# Tuning a minibinder against a bacterial glyoxalase-family enzyme

Target, a bacterial enzyme of the catechol 2,3-dioxygenase-like lactoylglutathione lyase family: MAIQRMDNVGIVVEDMDAAIAFFVELGMELEGRAEVEGLFADQCTGLDGVRCDIAMVRTPDGHSRIELAKYRSPAAISAGPRNRPHNILGTHRVMFAVDDIEDTVARLRPHGAELVGEIARFEDSHLLCYIRGPEGVIVGLAEQLR

Starting binder, 76 residues: GERREVEIDHEGRTFVATLTELGPAKYRVKIRDKNDPSIEEADFILKVHPLSPSADPFQEALGFVRMAVKPFAAMN

A model of the two together, with the target as the first chain:
Amino acid sequence: MAIQRMDNVGIVVEDMDAAIAFFVELGMELEGRAEVEGLFADQCTGLDGVRCDIAMVRTPDGHSRIELAKYRSPAAISAGPRNRPHNILGTHRVMFAVDDIEDTVARLRPHGAELVGEIARFEDSHLLCYIRGPEGVIVGLAEQLR
Amino acid sequence: GERREVEIDHEGRTFVATLTELGPAKYRVKIRDKNDPSIEEADFILKVHPLSPSADPFQEALGFVRMAVKPFAAMN
């Protein structure tokens, strides 16, 4: 067997408080928050002198996590403009099922969320959209139509 | 500082995590396999953030340690 599970998606951020607030407002729960350093951190990342703030947020069902990381050392490297298009190679995207897309987008707008495109309808089954999250990471939202 | 050991079972392996308090909410964490304690799997410093949700920094640190052992259990 090659893999057992996907434990988390990692997102490197510059403003940890803002990133946590974004995902908590989305509906995730802050599970824990700490600073990490030492040889083990260096070995795992392949970097020298790592000092990193870590925050774990999880979905309400407990099955999915995002690991937010802010690098105090070495300094984080910018991924480019926040408004990077959807089709840039290597861009990752995380998708969440939500109860109400319009409410969710409205609640996240004060946290910097902006629609990437439009809220679109997939037949009679779902509404879908994409928004900009922390560092311009693309966050997908899907609402199941009843 | 205060030193505490916790056994962590994960996927058929048992690890011993030693957390030594270096200051308020700050720990040196050493993780070793219980059945081969001469091999140190990890050695790192972890400081629990004041805004972390748990009122008990030691329990919060254990949460991170439990997540850290997952790769060791799977990757051998």
């Amino acid at each position: 067997m090659a893999i057992q599970r996907m434990d988390n998606v990692g997102i490197v951020v510059e403003d940890m408080d803002a990133a946590i607030a974004f995902f908590v407002e989305l509906g995730m729960e802050l599970e824990g928050r700490a600073e990490v350093e030492g040889l083990f951190a260096d070995q795992c990342t392949g970097l020298d002198g790592v000092r990193c703030d870590i925050a774990m947020v999880r979905t309400p069902d407990g099955h999915s996590r995002i690991e937010l990381a802010k690098y105090r050392s070495p300094a984080a490297i910018s991924a480019g403009p926040r408004n990077r298009p959807h089709n840039i190679l290597g861009t990752h995207r995380v998708m969440f099922a939500v109860d109400d897309i319009e409410d969710t987008v409205a609640r996240l707008r004060p946290h910097g969320a902006e629609l990437v495109g439009e809220i679109a309808r997939f037949e009679d089954s779902h509404l879908l959209c994409y928004i900009r999250g922390p560092e311009g990471v693309i966050v997908g939202l899907a609402e199941q139509l009843r | 500082g205060e030193r505490r050991e916790v056994e962590i079972d994960h996927e058929g392996r048992t690890f011993v995590a030693t957390l030594t308090e270096l200051g308020p909410a700050k720990y040196r964490v050493k993780i070793r396999d219980k059945n081969d304690p001469s091999i140190e799997e990890a050695d790192f410093i972890l400081k629990v953030h004041p805004l972390s949700p748990s009122a008990d920094p030691f329990q919060e640190a254990l949460g991170f340690v439990r997540m850290a052992v997952k790769p060791f259990a799977a990757m051998n």

The site centres on the target strand running from L30 to E37. Around it lie the target's helical L39 and F40, strand residues I54, M56 and R65, and loop residues Q4, R5 and D7. The binder's fourth strand pairs with the target strand through backbone hydrogen bonds, while its helix reaches toward M56 and F40.

Every structure and binding effect described here is a computational prediction, with nothing measured. Each mutant is made from, and compared with, the best design so far, called the reference. All swaps are in the binder.

## 1. E11N and K47P

With E11N and K47P together, predicted affinity falls sharply. In the reference, loop residue E11 forms a salt bridge with target R5, and K47 in the pairing strand hydrogen bonds backbone to backbone with target E35. The mutant has no reliable bound pose.

Asparagine removes the charge, while proline lacks a backbone NH and fits poorly into a sheet. Broken strand pairing is a plausible cause, but the two swaps cannot be separated here.

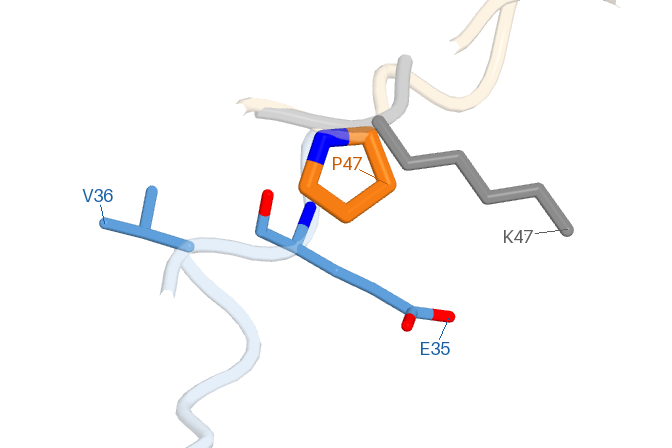
K47P near target E35 and V36, with the mutant laid onto the earlier pose, the old side chain gray, the new one orange and target residues blue. Here and below, any dashes link polar atoms that lie close in one sampled model; the discussion ignores those that don't recur across predictions.

## 2. A42L and F64Q

The modelled interaction gets weaker with A42L and F64Q. Before the swaps, strand residue A42 rests against target F40, and helix residue F64 covers target G32, R33 and A34. Again the model cannot place the mutant with confidence.

Leucine may crowd a snug spot, and polar glutamine is a poor substitute for a ring lying over small residues. Either or both could be responsible.

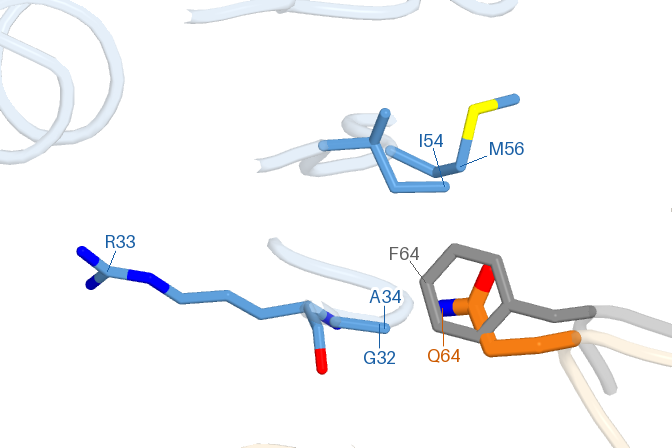
F64Q with target G32, R33, A34, I54 and M56.

## 3. L51E

L51E leaves predicted affinity essentially unchanged. This loop leucine only grazes target L30 and R33. Glutamate forms a salt bridge with target R33 but also comes close to the negative target D17, so attraction and repulsion may cancel. It pays to check all the neighbours of a new charge.

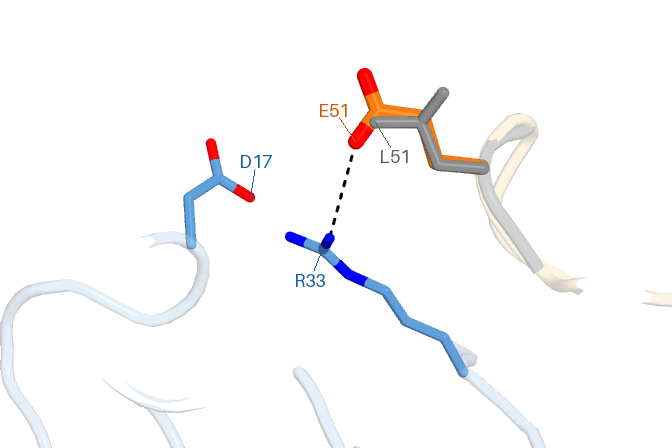
L51E with target D17 and R33.

## 4. S52G

Predicted affinity rises with S52G. The loop serine hydrogen bonds to the backbone of target R33, whereas glycine makes no steady contact, and binder P53 also leaves target L30 and E31. In exchange, binder K47 and H49 pack against target E35, and H49 hydrogen bonds to it.

Glycine allows backbone angles that other residues disfavour, so the loop may relax and let the adjoining strand sit better. This mutant becomes the reference.

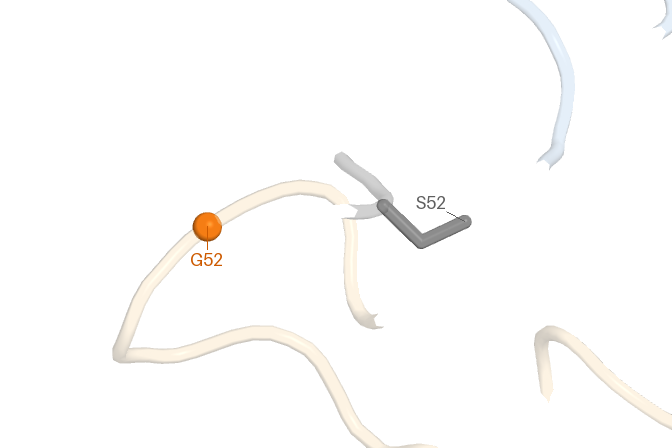
S52G with the old binder laid onto the new pose and no target residue close enough to draw.

## 5. E11D and H49Y

Combining E11D with H49Y makes no real difference to the modelled interaction. The shorter aspartate keeps the salt bridge to target R5. Like histidine, tyrosine at strand position 49 pairs with the backbone of target R33, packs against R33 and E35, and hydrogen bonds to E35. It adds contact with target A34, while binder K47 stops packing against E35.

Both swaps largely preserve the existing chemistry, which probably explains the tie. The reference stays.

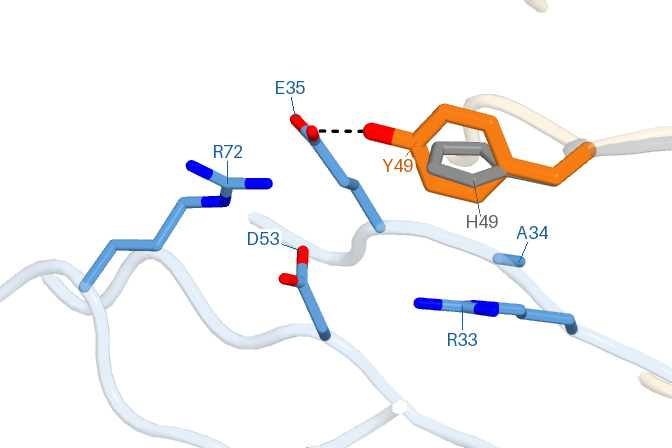
H49Y with target R33, A34, E35, D53 and R72.

## 6. L46N

L46N makes the modelled interaction much weaker. Leucine in the pairing strand packs against target A34, but asparagine only brushes target A34, E35 and V36.

Leucine probably fills a greasy pocket beside the paired backbones. A shorter, polar side chain would leave a gap and give up water without finding a good partner. Asparagine is also a poorer strand former.

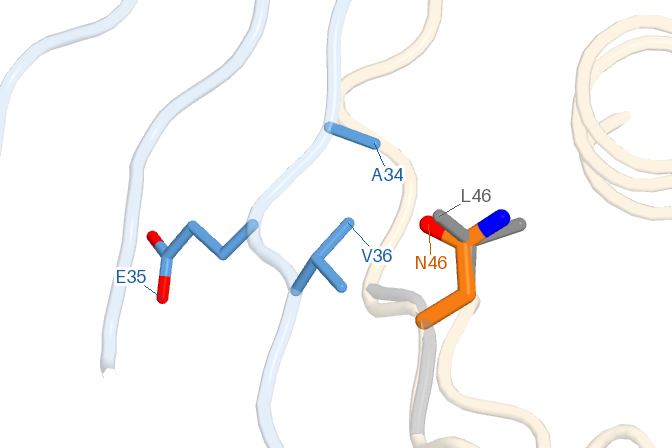
L46N with target A34, E35 and V36.

## 7. K70R

Predicted affinity holds steady with K70R. The helix lysine sits near two other positive charges, target R5 and R65. Arginine packs against target R5 and D7, hydrogen bonds to R5 through a backbone contact, and forms a salt bridge with D7. Binder H49 also picks up target A34.

The like charges remain close, however, which may offset these additions. Lysine stays in the reference.

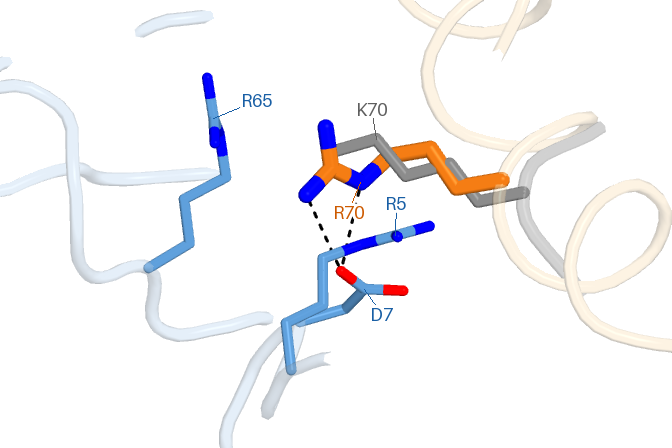
K70R with target R5, D7 and R65.

## 8. G63K and M67F

With G63K and M67F, both in the helix, the modelled interaction gets stronger. G63 has no steady target contact, while lysine reaches the backbone of target E31 and hydrogen bonds to it. M67 packs against target M56, and phenylalanine extends that contact to E31. Binder K47 loses its packing against target E35.

A broad ring suits a methionine surface, and replacing glycine may also steady the helix. Neither swap is tested alone, so the credit belongs to the pair, and both are carried forward.

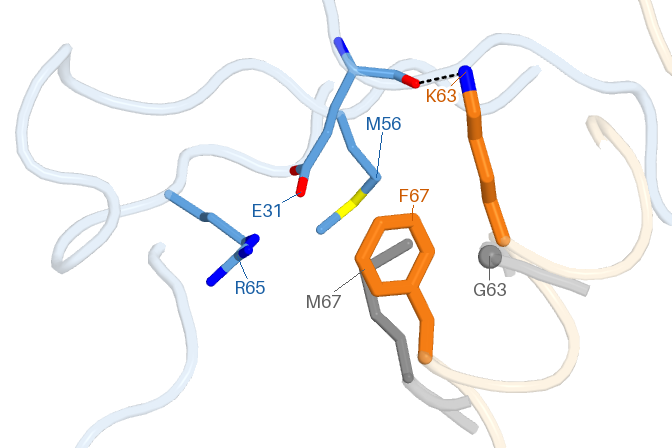
M67F and G63K with target E31, M56 and R65.

## 9. I39A

I39A raises predicted affinity. Neither isoleucine nor alanine at this loop position makes steady contact with the target, so the changes appear elsewhere. Binder D43 gains a backbone hydrogen bond with target L39, binder K70 forms a salt bridge with target D7, and binder M75 packs against target F40.

Trimming the side chain may let the binder settle differently, though the contacts do not show how. Alanine joins the reference.

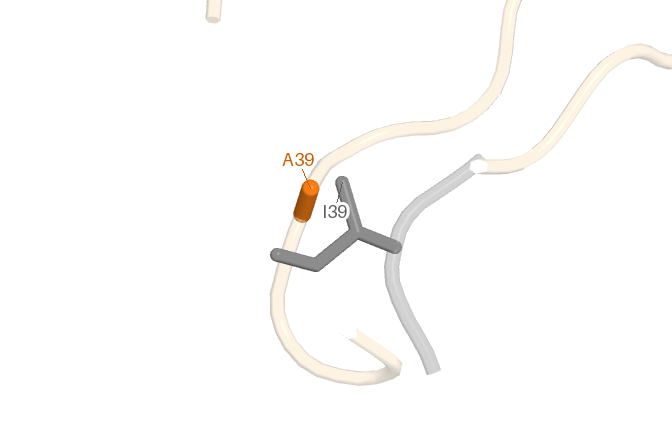
I39A, with no target residue near enough to be drawn.

## 10. K70R on the updated reference

This time, K70R lowers predicted affinity. Lysine now packs against target D7 and forms a salt bridge with it, despite the nearby target R5. Arginine makes only glancing contact with target D7 and N8, and binder M75 comes away from target F40.

The earlier reference had no such bridge to lose. Once lysine is well placed, the bulkier arginine apparently fits less well, so even a conservative swap depends on its background.

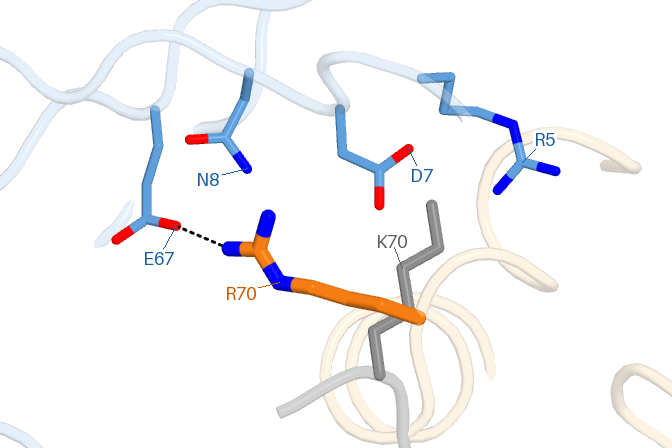
K70R with target R5, D7, N8 and E67.

## 11. L46F

The modelled interaction gets weaker with L46F. Where leucine packs against target A34, phenylalanine packs against target V36 instead.

Taken with L46N, this suggests that position 46 needs the right shape as well as hydrophobicity. Both replacements give up close packing on target A34, and the rigid ring may be too large to sit where leucine does.

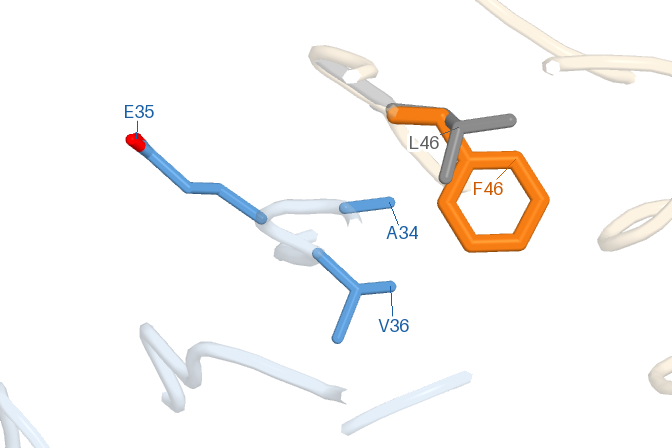
L46F with target A34, E35 and V36.

## 12. H10V

Predicted affinity falls with H10V. In the reference, this first-strand histidine only just reaches target R5, and valine has no steady contact. The backbone bond between binder D43 and target L39 disappears, as does the packing of binder M75 against target F40.

The direct contact seems too faint to explain the loss. Histidine may instead help hold the binder in a favourable shape.

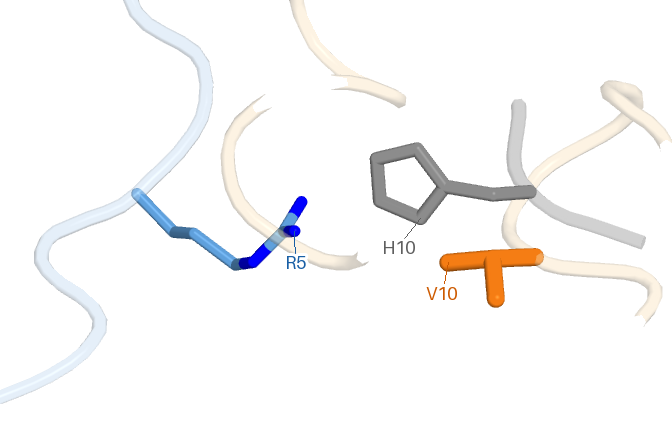
H10V with target R5.

## 13. A42V

A42V also weakens the modelled interaction. Both alanine and valine pack against target F40, but the mutant loses the contact between binder F72 and that ring, along with the bond from binder D43 to target L39. Binder E11 gains a hydrogen bond to target Q4.

The branched side chain may act as a wedge, holding its neighbours off the target. That would also fit the A42L mutant, although it carried a second swap.

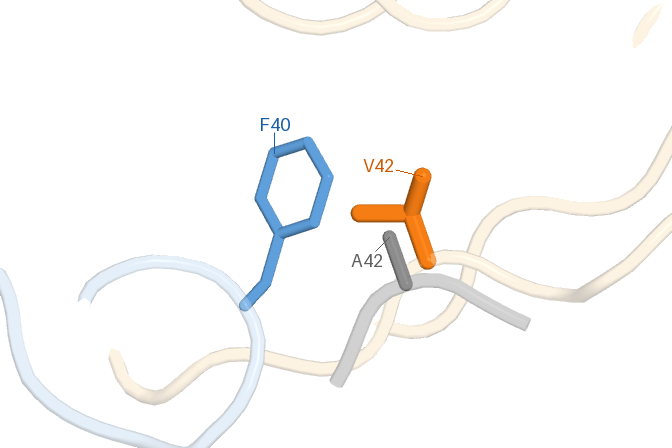
A42V with target F40.

## 14. P71I

With P71I, predicted affinity stays about level. Proline and isoleucine at this helix position both pack against target F40, while binder K70 loses its packing against target D7. Either nonpolar side chain seems to serve, and removing a proline from the helix brings no evident benefit. The reference keeps it.

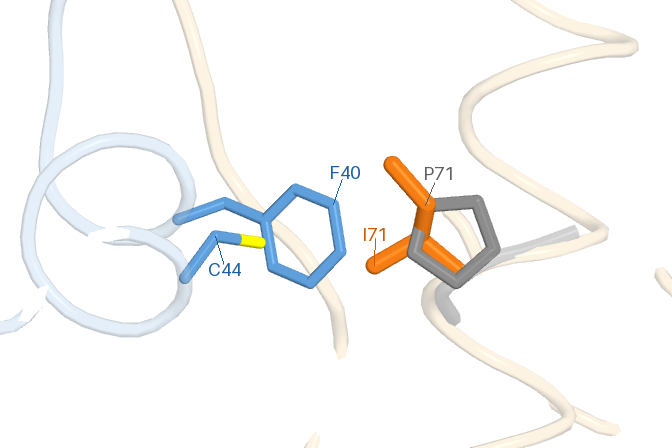
P71I with target F40 and C44.

## 15. E11D

On its own, E11D leaves the modelled interaction much as it is. Glutamate now only skims target Q4 and R5. Aspartate restores the salt bridge with R5, and binder F64 gains contact with target M56.

A salt bridge on a loop may be worth little when water competes for both charges. The swap is not kept.

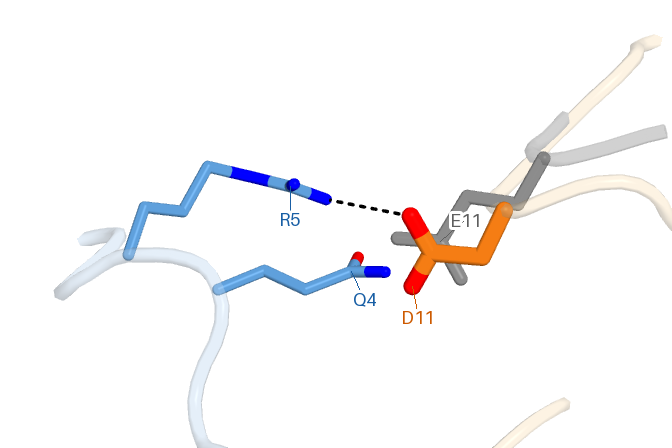
E11D with target Q4 and R5.

## 16. F67W

Predicted affinity shows no clear change with F67W. Phenylalanine in the reference packs against target E31, M56 and R65, while tryptophan keeps only E31 and M56. There appears to be room for the larger ring but nothing more for it to gain, so phenylalanine stays.

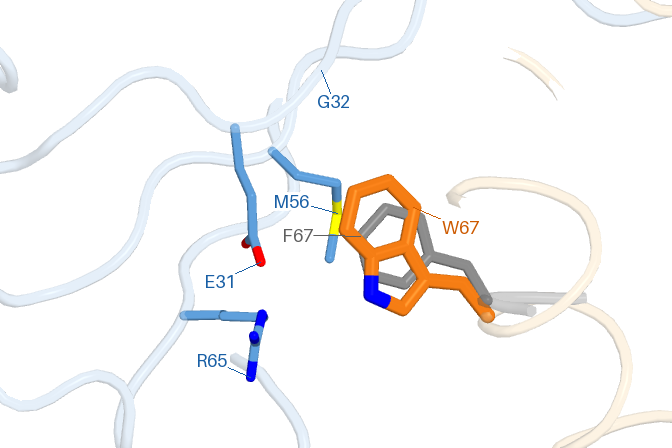
F67W with target E31, G32, M56 and R65.

## What this target wants

The best design is the mutant from section 9, carrying I39A, S52G, G63K and M67F: GERREVEIDHEGRTFVATLTELGPAKYRVKIRDKNDPSAEEADFILKVHPLGPSADPFQEALKFVRFAVKPFAAMN

Its predicted affinity is far higher than that of the starting binder, and its interface is modelled with confidence.

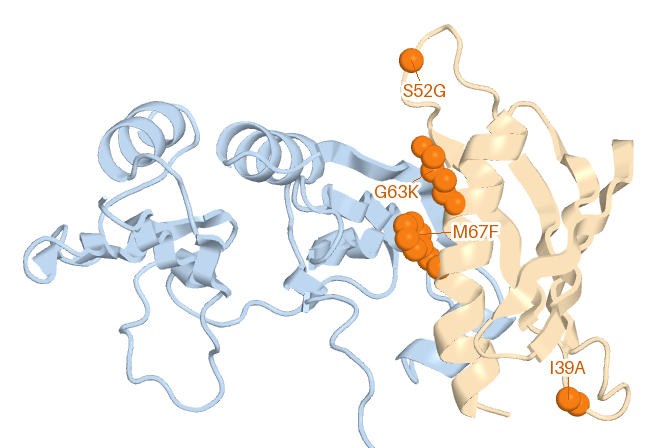
The final complex, with the target pale blue, the binder pale orange and side chains that differ from the start as orange spheres.

The predictions favour an intact pairing strand. Binder D43, I45, K47 and H49 make backbone bonds with target L39 and F40, E37, E35 and R33, respectively, so proline is a risky choice along it.

Nonpolar packing supports that strand. Binder L46, V48 and F64 cover target A34, with leucine preferred at 46 over both asparagine and phenylalanine. Target F40 is surrounded by binder A42, F44, P71, F72 and M75, where position 42 is best kept small and 71 accepts isoleucine.

On the helix, the models favour K63 together with an aromatic residue at 67, facing target E31 and M56, and lysine at 70 to reach target D7. They also prefer alanine at binder position 39, glycine at 52 and histidine at 10, all with little or no direct contact. Avoid extra bulk at 42 or 46, and do not count on added salt bridges: those from binder positions 11 and 51 bring no predicted gain.